# Reading a Nanobody Interface on Cytochrome c Oxidase Subunit 12, One Mutation at a Time

## The target and its site

The target is the fungal mitochondrial protein cytochrome c oxidase subunit 12, part of the enzyme that passes electrons to oxygen at the end of the respiratory chain. The sequence shown may be one domain of it.

Target sequence: MADQENSPLHTVGFDARFPQQNQTKHCWQSYVDYHKCVNMKGEDFAPCKVFWKTYNALCPLDWIEKWDDQREKGIFAGDINSD

The binder is a nanobody, a single antibody domain that reaches its target mainly through three loops, CDR1, CDR2 and CDR3. Residues are numbered sequentially along each chain.

Starting design: EVQLQASGGGLVQAGGSLRLSCAASRSIYFLRRMGWYRQAPGKQRELVASIRLYDRTKYPDSVKGRFAISRDNAENTVYLQMNSLKPEDTAVYYCNTKTMTFREFWGQGTQVTVSS

Modelled complex:
Amino acid sequence: MADQENSPLHTVGFDARFPQQNQTKHCWQSYVDYHKCVNMKGEDFAPCKVFWKTYNALCPLDWIEKWDDQREKGIFAGDINSD
Amino acid sequence: EVQLQASGGGLVQAGGSLRLSCAASRSIYFLRRMGWYRQAPGKQRELVASIRLYDRTKYPDSVKGRFAISRDNAENTVYLQMNSLKPEDTAVYYCNTKTMTFREFWGQGTQVTVSS
Repeated sequence: MADQENSPLHTVGFDARFPQQNQTKHCWQSYVDYHKCVNMKGEDFAPCKVFWKTYNALCPLDWIEKWDDQREKGIFAGDINSD
Repeated sequence: EVQLQASGGGLVQAGGSLRLSCAASRSIYFLRRMGWYRQAPGKQRELVASIRLYDRTKYPDSVKGRFAISRDNAENTVYLQMNSLKPEDTAVYYCNTKTMTFREFWGQGTQVTVSS
């Protein structure tokens, strides 16, 4: 179970004005960091898994699937390579 | 990096069922995709079932409704339940995985033979 610290603004039902903004950035950054990490160190490099756990906790599934498909097609916008 | 061991093939009469298993040497929870392919003599290898993260599945029309893929993350094993088997399902069945960096790894084939 991921025991990630959630912003009270994200998890509090009565204040939806800020539910996603910092967590959206955190989701995106963690997704990018995971794939940079595995591209550099390999998929078996255990320290990369912290980023995987983070983005899986924060990102909507539909976003993850879209980004995974984009990476497979070579059209993902995020900078996951040093080039 | 990922070793896959397929088992469960055999000879079965038309209309029968078989369950294939594919055990992985590492956690399947972090893999992008696990799948089953088959290849009959003289034919190209074709996808039979795939399962993605969060149990999203895909099947070609030729097996939809008859085959079901599932996984057991605790046992690092993926299963293919094959029902209502037909002679045309006769093939060598291979399990396969695609990692988050899109590298593919294949298991040994297991023969499925469906007699009329």

The site on the target combines helices with a short loop. The loop offers two acids, E43 and D44. The helices offer W52, a broad aromatic surface, with K49 nearby, then L61 and a run of charged residues: E65, D69, R71 and E72. In the starting model, the binder's CDR1 lies over K49 and W52 and reaches D44, D69 and E72. Its CDR2 covers L61, E65 and D69, and its CDR3 meets E43, R71 and E72.

Every structure and every binding outcome below is computed, not measured in a laboratory. In each question, "the parent" is the best design so far.

## CDR1 and CDR2 against W52 and E65

If R to K at position 33 and R to Y at position 56 were made together, would you call the result a stronger or weaker binder?

Prediction: Neither; it is comparable to the parent, which stays in place. Binder residue 33 has no steady target contact as R or as K. At position 56, R lies against the target's L61 and E65, while Y keeps only E65. Perhaps the tyrosine ring makes up for the lost arginine contact.

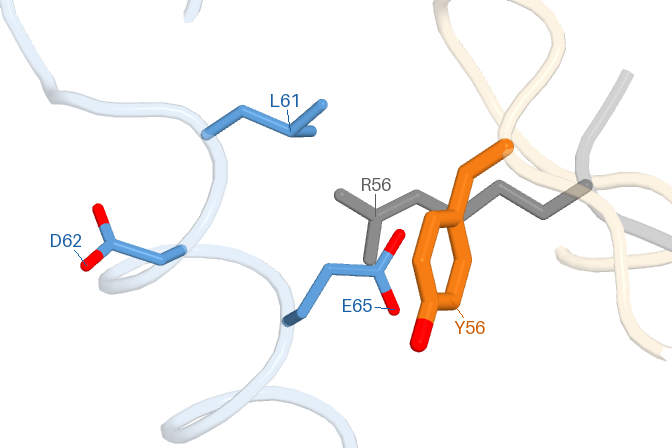
R to Y at position 56, with target residues L61, D62 and E65; the old side chain is gray, the new one orange and the target's residues blue. In every panel, a dashed line is a polar contact in that particular model; the description keeps to bonds found in a majority of the models.

Is a design with Y to I at position 29 expected to keep, gain or lose binding to the target?

Prediction: Likely to gain binding, so I29 is carried forward. This CDR1 residue rests on the target's W52 both before and after. Isoleucine is greasy enough to suit that surface, but the contacts alone don't show why it should beat tyrosine.

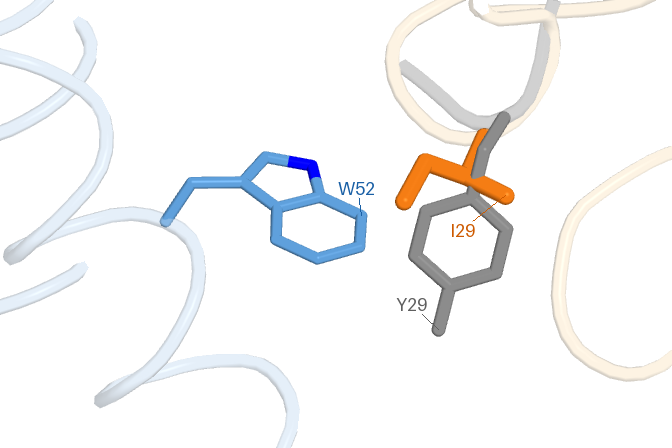
Y to I at position 29, beside target residue W52.

## Around the E43 and D44 loop

Is the design with R to Y at position 26 and T to L at position 57 going to bind the target worse?

Prediction: No, better, and both mutations join the parent. R26 held the target's D44 through a salt bridge. Y26 gives that up, but its side chain hydrogen-bonds to the backbone of E43 and nestles against E43 and D44. Position 57 has no steady contact either way. Nearby, Y54 also gains I64 and E65, while R56 loses L61. The tyrosine's ring and hydroxyl plausibly help here, though the pair was never split.

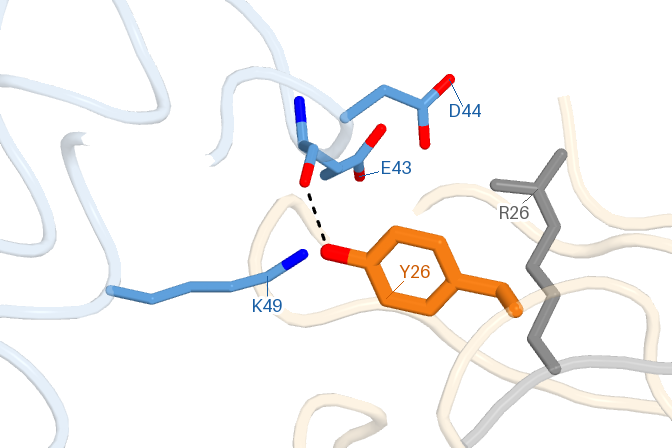
R to Y at position 26, near target residues E43, D44 and K49.

Does T to N at position 101 give enhanced affinity over the parent?

Prediction: No, diminished, and the parent keeps T101. This CDR3 threonine touches the target's E43 and hydrogen-bonds to it through its side chain. N101 still touches E43, but its hydrogen bond now comes from its backbone. With no other mutation present, the drop belongs to this swap, and the lost side-chain bond is a likely reason.

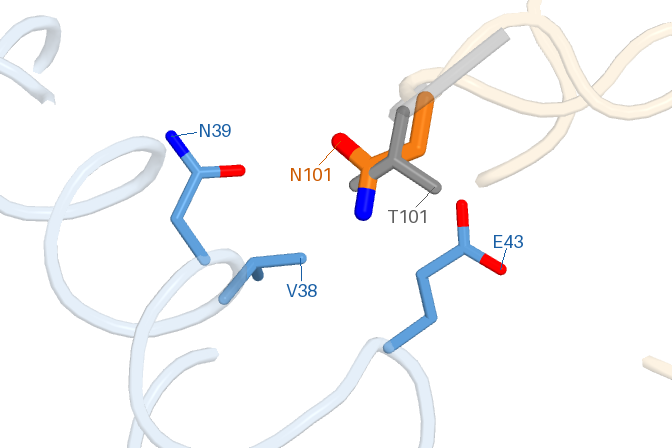
T to N at position 101, with target residues V38, N39 and E43.

Does the design with I to L at position 29 and M to Q at position 100 outperform the parent at binding?

Prediction: No, it underperforms, and neither mutation is kept. L29 has only slight contact with W52, where I29 sat firmly. In CDR3, M100 lies on the target's H35 and hydrogen-bonds to R71 through its backbone. Q100 keeps both, reaches Y34 and adds a side-chain hydrogen bond to R71. Those extras don't rescue the pair, perhaps because the grip on W52 matters more.

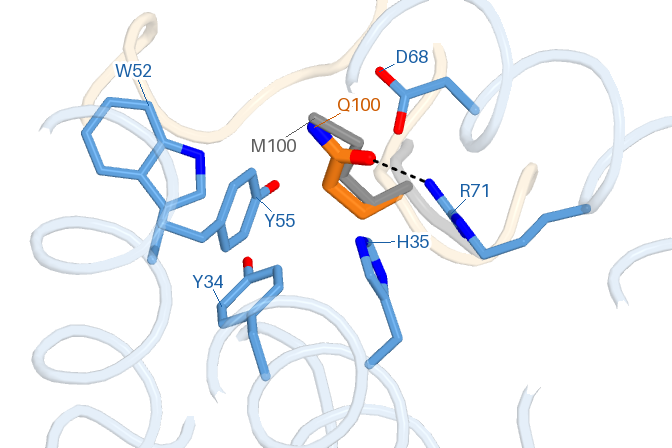
M to Q at position 100, among target residues Y34, H35, W52, Y55, D68 and R71.

Would the design with Y to F at position 26 and F to V at position 30 be preferred over the parent for engaging the target?

Prediction: No, the parent binds better and is unchanged. F26 has no hydroxyl, so the hydrogen bond to E43's backbone goes, and little contact with E43 remains. V30 still meets W52 but no longer covers K49, as F30 did. A new hydrogen bond from S27 to K49 doesn't offset this. Less polar reach at one position and less ring surface at the other may both contribute.

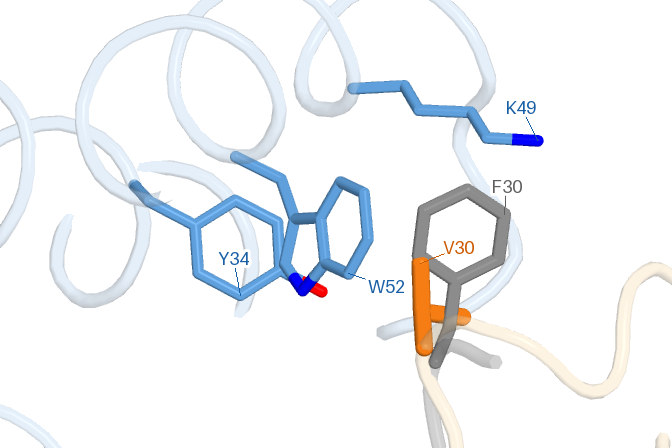
F to V at position 30, near target residues Y34, K49 and W52.

## The acidic stretch from D68 to E72

If F to Y at position 30 and R to L at position 32 were made together, would you call the result a stronger or weaker binder?

Prediction: Stronger, and both mutations are carried forward. Y30 keeps F30's contacts with K49 and W52. The surprise is position 32, where R made salt bridges to the target's D69 and E72 and L keeps only the contact with D68. Elsewhere, T101 reaches V38 and Y54 loses E65. One possible reason is charge: in the starting model, R32 also sat close to the target's R71, which it would repel.

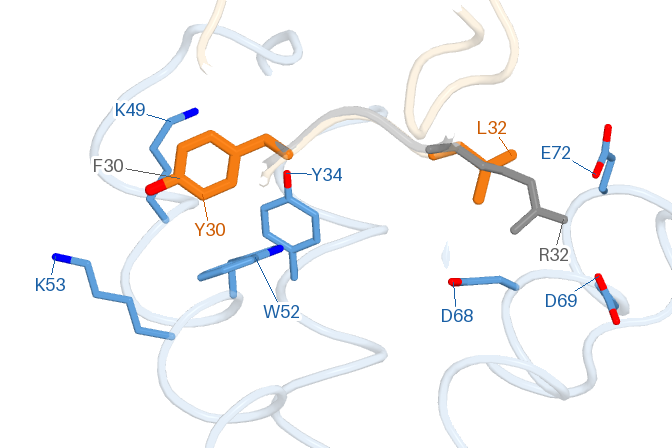
F to Y at position 30 and R to L at position 32, with target residues Y34, K49, W52, K53, D68, D69 and E72.

Is a design with Y to Q at position 26 and K to F at position 98 expected to keep, gain or lose binding to the target?

Prediction: Likely to lose binding, so Y26 and K98 stay. Q26 drops the hydrogen bond to E43's backbone and only grazes D44. In CDR3, K98 forms a salt bridge with the target's E72, while F98 finds no steady contact. An uncharged ring cannot replace that charge pairing, though the two losses can't be weighed separately.

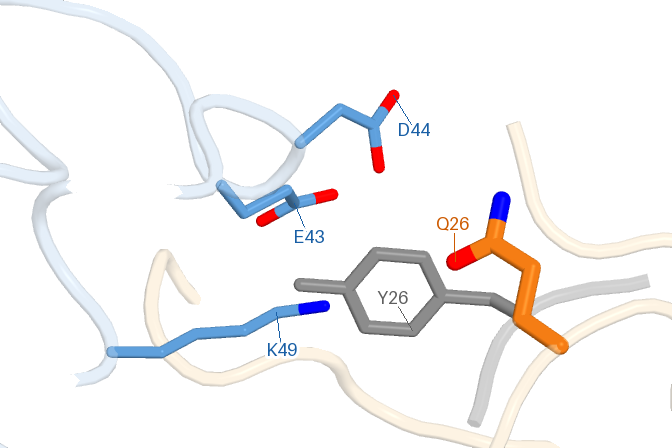
Y to Q at position 26, near target residues E43, D44 and K49.

Is the design with L to T at position 32 and R to L at position 33 going to bind the target worse?

Prediction: Yes, far worse, and the parent stands. T32 loses the contact with D68. R33, which in this parent forms a salt bridge with E72, gives way to a leucine with no steady contact. T101 also loses V38. Removing a positive charge that faces an acid is a likely part of the cost.

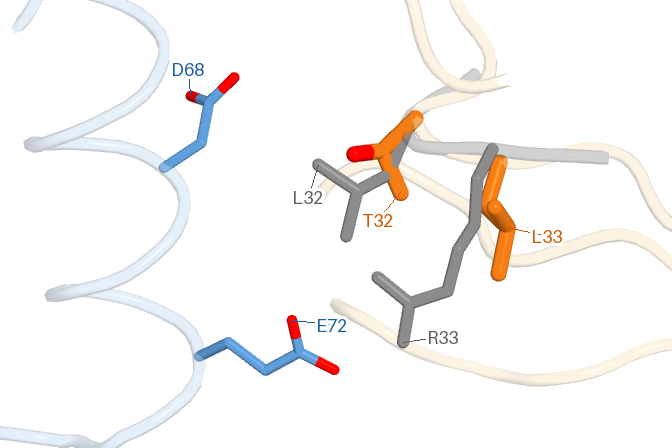
L to T at position 32 and R to L at position 33, with target residues D68 and E72.

## CDR1 and CDR3 on either side of the site

Does the design with I to H at position 29 and T to P at position 101 show enhanced affinity over the parent?

Prediction: No, strongly diminished, and neither mutation is kept. The model doesn't settle on a dependable placement for this design, so its new contacts can't be read. What is at stake is clear from the parent: I29 on W52, and T101 against V38 and E43 with hydrogen bonds to E43. Proline has no side-chain hydroxyl to replace threonine's, which may be part of the trouble.

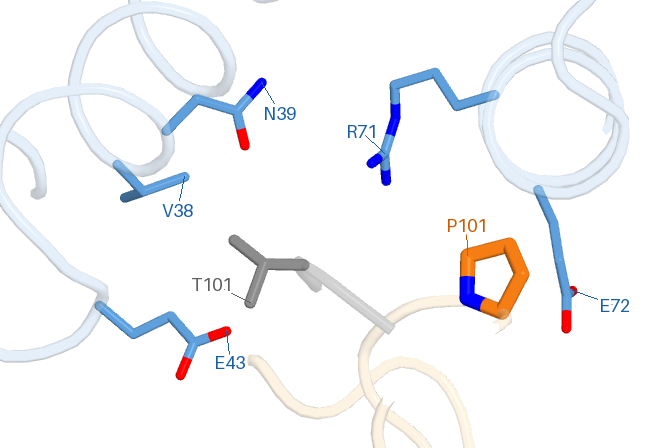
T to P at position 101, laid onto the earlier design's pose, with target residues V38, N39, E43, R71 and E72.

Does the design with Y to R at position 26 and Y to Q at position 30 outperform the parent at binding?

Prediction: No, it underperforms, and both tyrosines stay. R26 restores a salt bridge to D44 but loses the hydrogen bond to E43's backbone. Q30 still touches K49 and W52. L53 gains L61 and I64, R56 gains a salt bridge to D62, and T101 loses its packing against E43. The gains look generous on paper, yet the design falls back; the loss of two aromatic rings may be why.

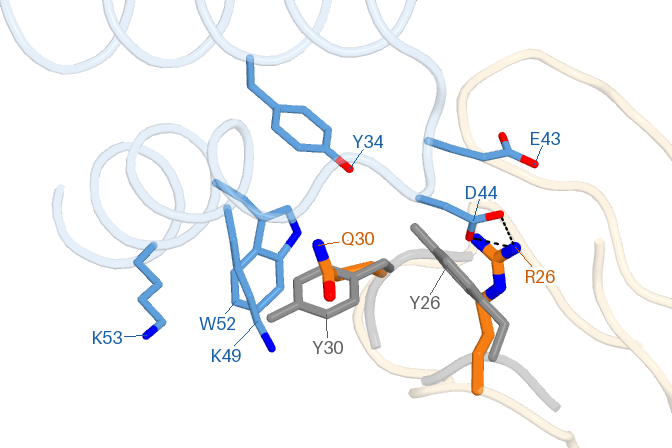
Y to R at position 26 and Y to Q at position 30, with target residues Y34, E43, D44, K49, W52 and K53.

## CDR2 and CDR3 along the stretch from L61 to E72

Would the design with L to N at position 53 and Y to T at position 54 be preferred over the parent for engaging the target?

Prediction: Yes, it binds better, and both mutations are carried forward. L53 had only faint contacts with W52, N56 and E65, whereas N53 hydrogen-bonds to the target's D68. T54 gives up Y54's hydrogen bond to N56, keeps L61 and I64, and both touches and hydrogen-bonds to E65. R52 also settles against E65. Small polar side chains plausibly suit this acidic edge, though the pair shares the credit.

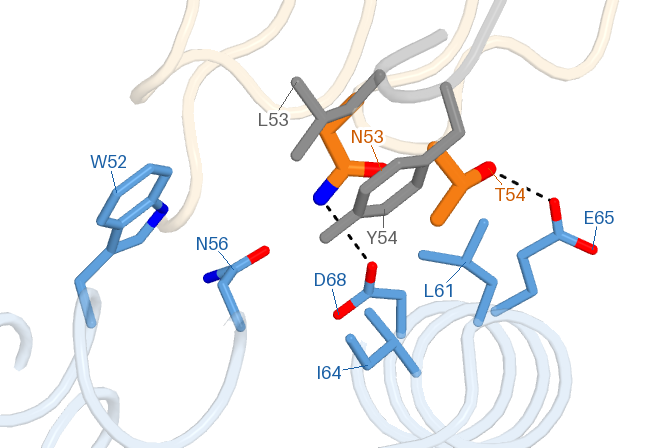
L to N at position 53 and Y to T at position 54, with target residues W52, N56, L61, I64, E65 and D68.

If N to G at position 53 and F to K at position 102 were made together, would you call the result a stronger or weaker binder?

Prediction: Weaker, by a large margin, and the parent is unchanged. G53 has no side chain to reach D68. F102 lay against the target's R71 and E72; K102 instead hydrogen-bonds to R71's backbone. L32 and R52 pick up E72, but R52 leaves E65 and T54 leaves L61 and I64. Placing a positive lysine beside the positive R71 is a likely cost.

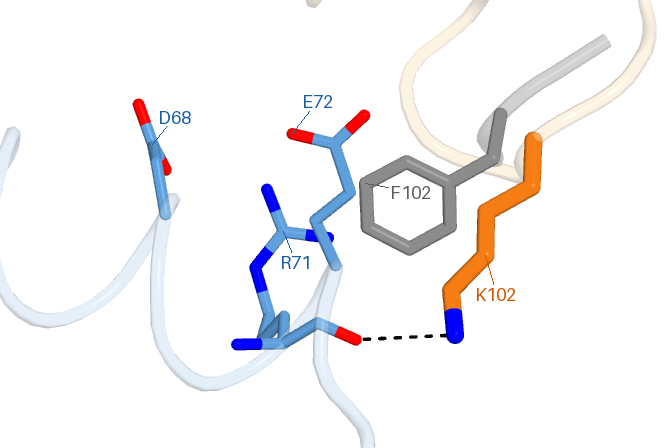
F to K at position 102, with target residues D68, R71 and E72.

Is a design with N to S at position 53 expected to keep, gain or lose binding to the target?

Prediction: Likely to keep it, at about the same level, so the parent stays as it was. S53 loses the hydrogen bond and only brushes D68. As this is the sole mutation, that bond seems to add little by itself.

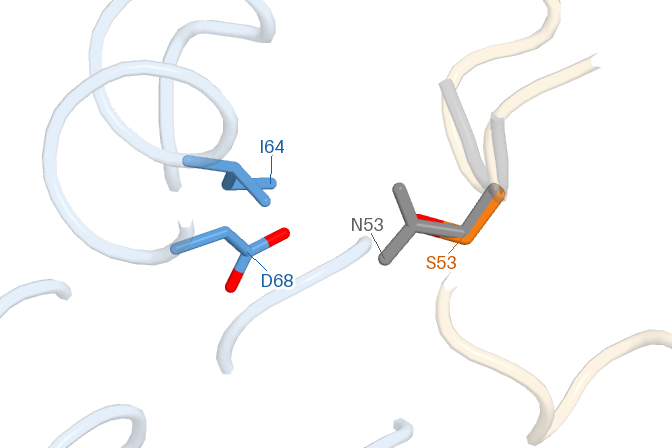
N to S at position 53, near target residues I64 and D68.

Is the design with T to P at position 54 and R to Y at position 56 going to bind the target worse?

Prediction: Yes, worse, and neither mutation is kept. P54 keeps only a light touch on L61, losing I64 and both the contact and the hydrogen bond with E65. Y56 still covers E65 but cannot form R56's salt bridge. R52 gains one to E72 and N53 gains contact with E65, without making up the difference. Weaker polar and charged pairing with E65 is a plausible reason.

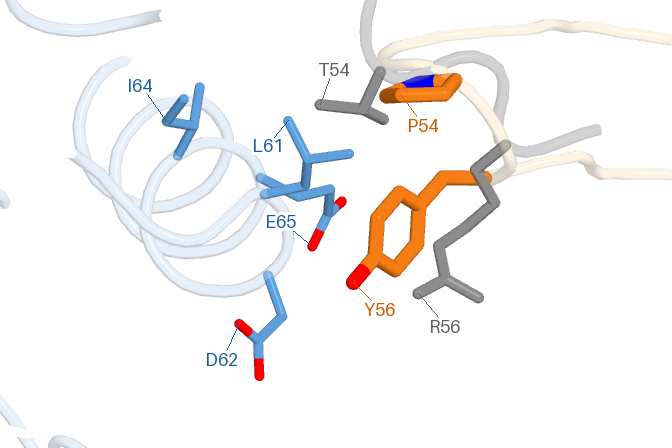
T to P at position 54 and R to Y at position 56, with target residues L61, D62, I64 and E65.

Does the design with L to A at position 32 and N to L at position 53 show enhanced affinity over the parent?

Prediction: No, it is far weaker, and the parent holds. A32 is too short to keep L32's contact with D68. L53 trades the hydrogen bond to D68 for a faint touch on W52. Since S53 also lost that bond at little cost, the missing bond alone probably doesn't explain so large a fall.

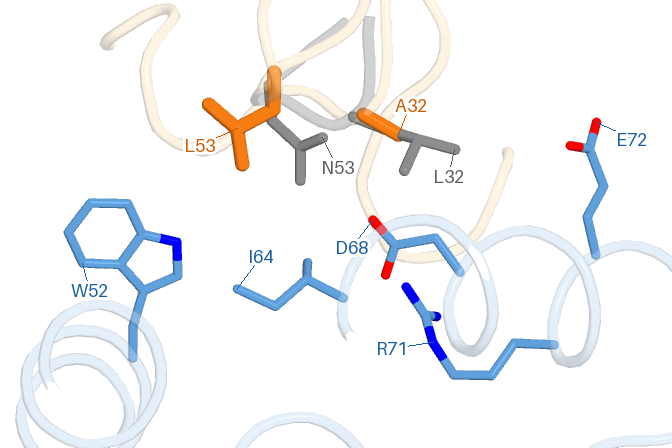
L to A at position 32 and N to L at position 53, with target residues W52, I64, D68, R71 and E72.

Does the design with R to F at position 52 and T to N at position 101 outperform the parent at binding?

Prediction: No, it underperforms, and both original residues stay. R52 does a lot in the parent: it lies on E65, hydrogen-bonds to E65's backbone and forms a salt bridge with D69. F52 has no steady contact. N101 again loses the side-chain hydrogen bond to E43, and V38 with it. That swap was unfavorable alone in an earlier parent, so how much F52 adds is unclear.

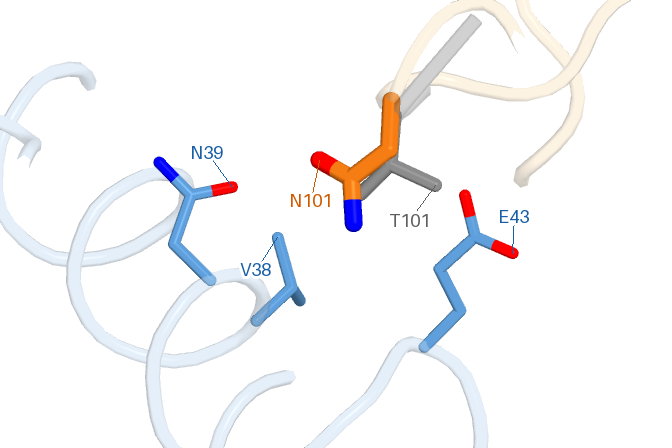
T to N at position 101, with target residues V38, N39 and E43.

Would the design with M to T at position 100 and F to R at position 102 be preferred over the parent for engaging the target?

Prediction: No, the parent binds far better and remains. T100 keeps M100's contacts with Y34 and H35 and its backbone hydrogen bond to R71, and adds side-chain hydrogen bonds to H35 and R71. R102 keeps E72 but swaps its packing on R71 for a hydrogen bond to that residue's backbone. L32 gains E72, while N53 loses its bond to D68. As with lysine, a positive side chain beside R71 may be poorly placed.

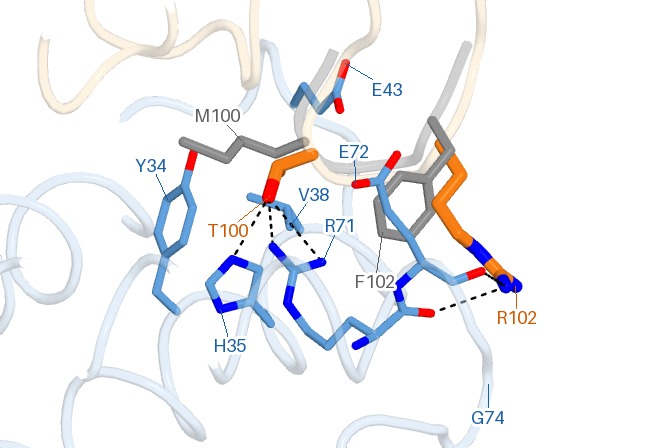
M to T at position 100 and F to R at position 102, with target residues Y34, H35, V38, E43, R71, E72 and G74.

The last parent is therefore the overall best. It differs from the starting design by R26Y, Y29I, F30Y, R32L, L53N, Y54T and T57L, and it is predicted to bind far better, with a confidently modelled interface.

Final design: EVQLQASGGGLVQAGGSLRLSCAASYSIIYLLRMGWYRQAPGKQRELVASIRNTDRLKYPDSVKGRFAISRDNAENTVYLQMNSLKPEDTAVYYCNTKTMTFREFWGQGTQVTVSS

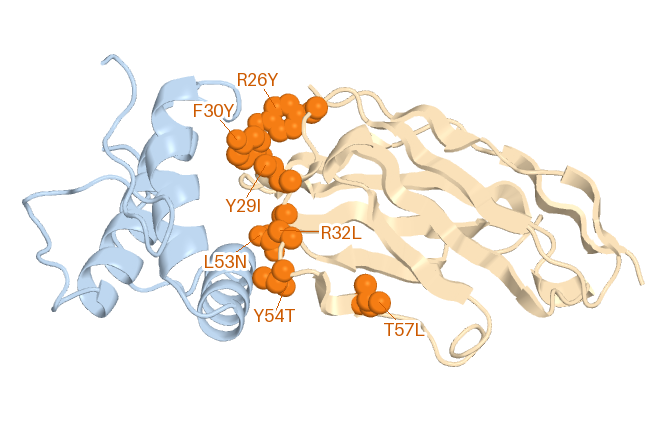
The whole final complex, with the target pale blue, the binder pale orange and the side chains that differ from the start shown as orange spheres.

## What this target wants from a binder

The predictions favor a greasy and aromatic patch over W52: isoleucine at binder position 29 and an aromatic ring at position 30. Leucine or histidine at 29, and valine or glutamine at 30, appeared only in pairs that fell back.

Beside the E43 and D44 loop, they favor tyrosine at 26, with both ring and hydroxyl, and threonine at 101. Asparagine at 101 is the clearest warning, since it was unfavorable on its own. T99 also touches and hydrogen-bonds to E43 in the final model, but it was never varied.

Toward the acids E65, D69 and E72, positive side chains at 33, 52, 56 and 98 form salt bridges in the final model, and are worth keeping. The evidence is softest at 56, where tyrosine came out even in one pair and worse in another. More charge is not always better: leucine at 32 arrived in a favorable pair that removed an arginine, while threonine and alanine there belonged to pairs that fell far back.

In CDR2, threonine at 54 suits the mix of L61, I64 and E65. Position 53 accepts asparagine or serine about equally; glycine and leucine there came only in pairs that did much worse.

In CDR3, the predictions favor keeping methionine at 100 and phenylalanine at 102. Lysine or arginine at 102, next to R71, is best avoided, though each was tried only alongside another mutation. Extra hydrogen bonds at 100 didn't save the designs that had them, so a longer list of contacts is no guarantee of a better predicted binder.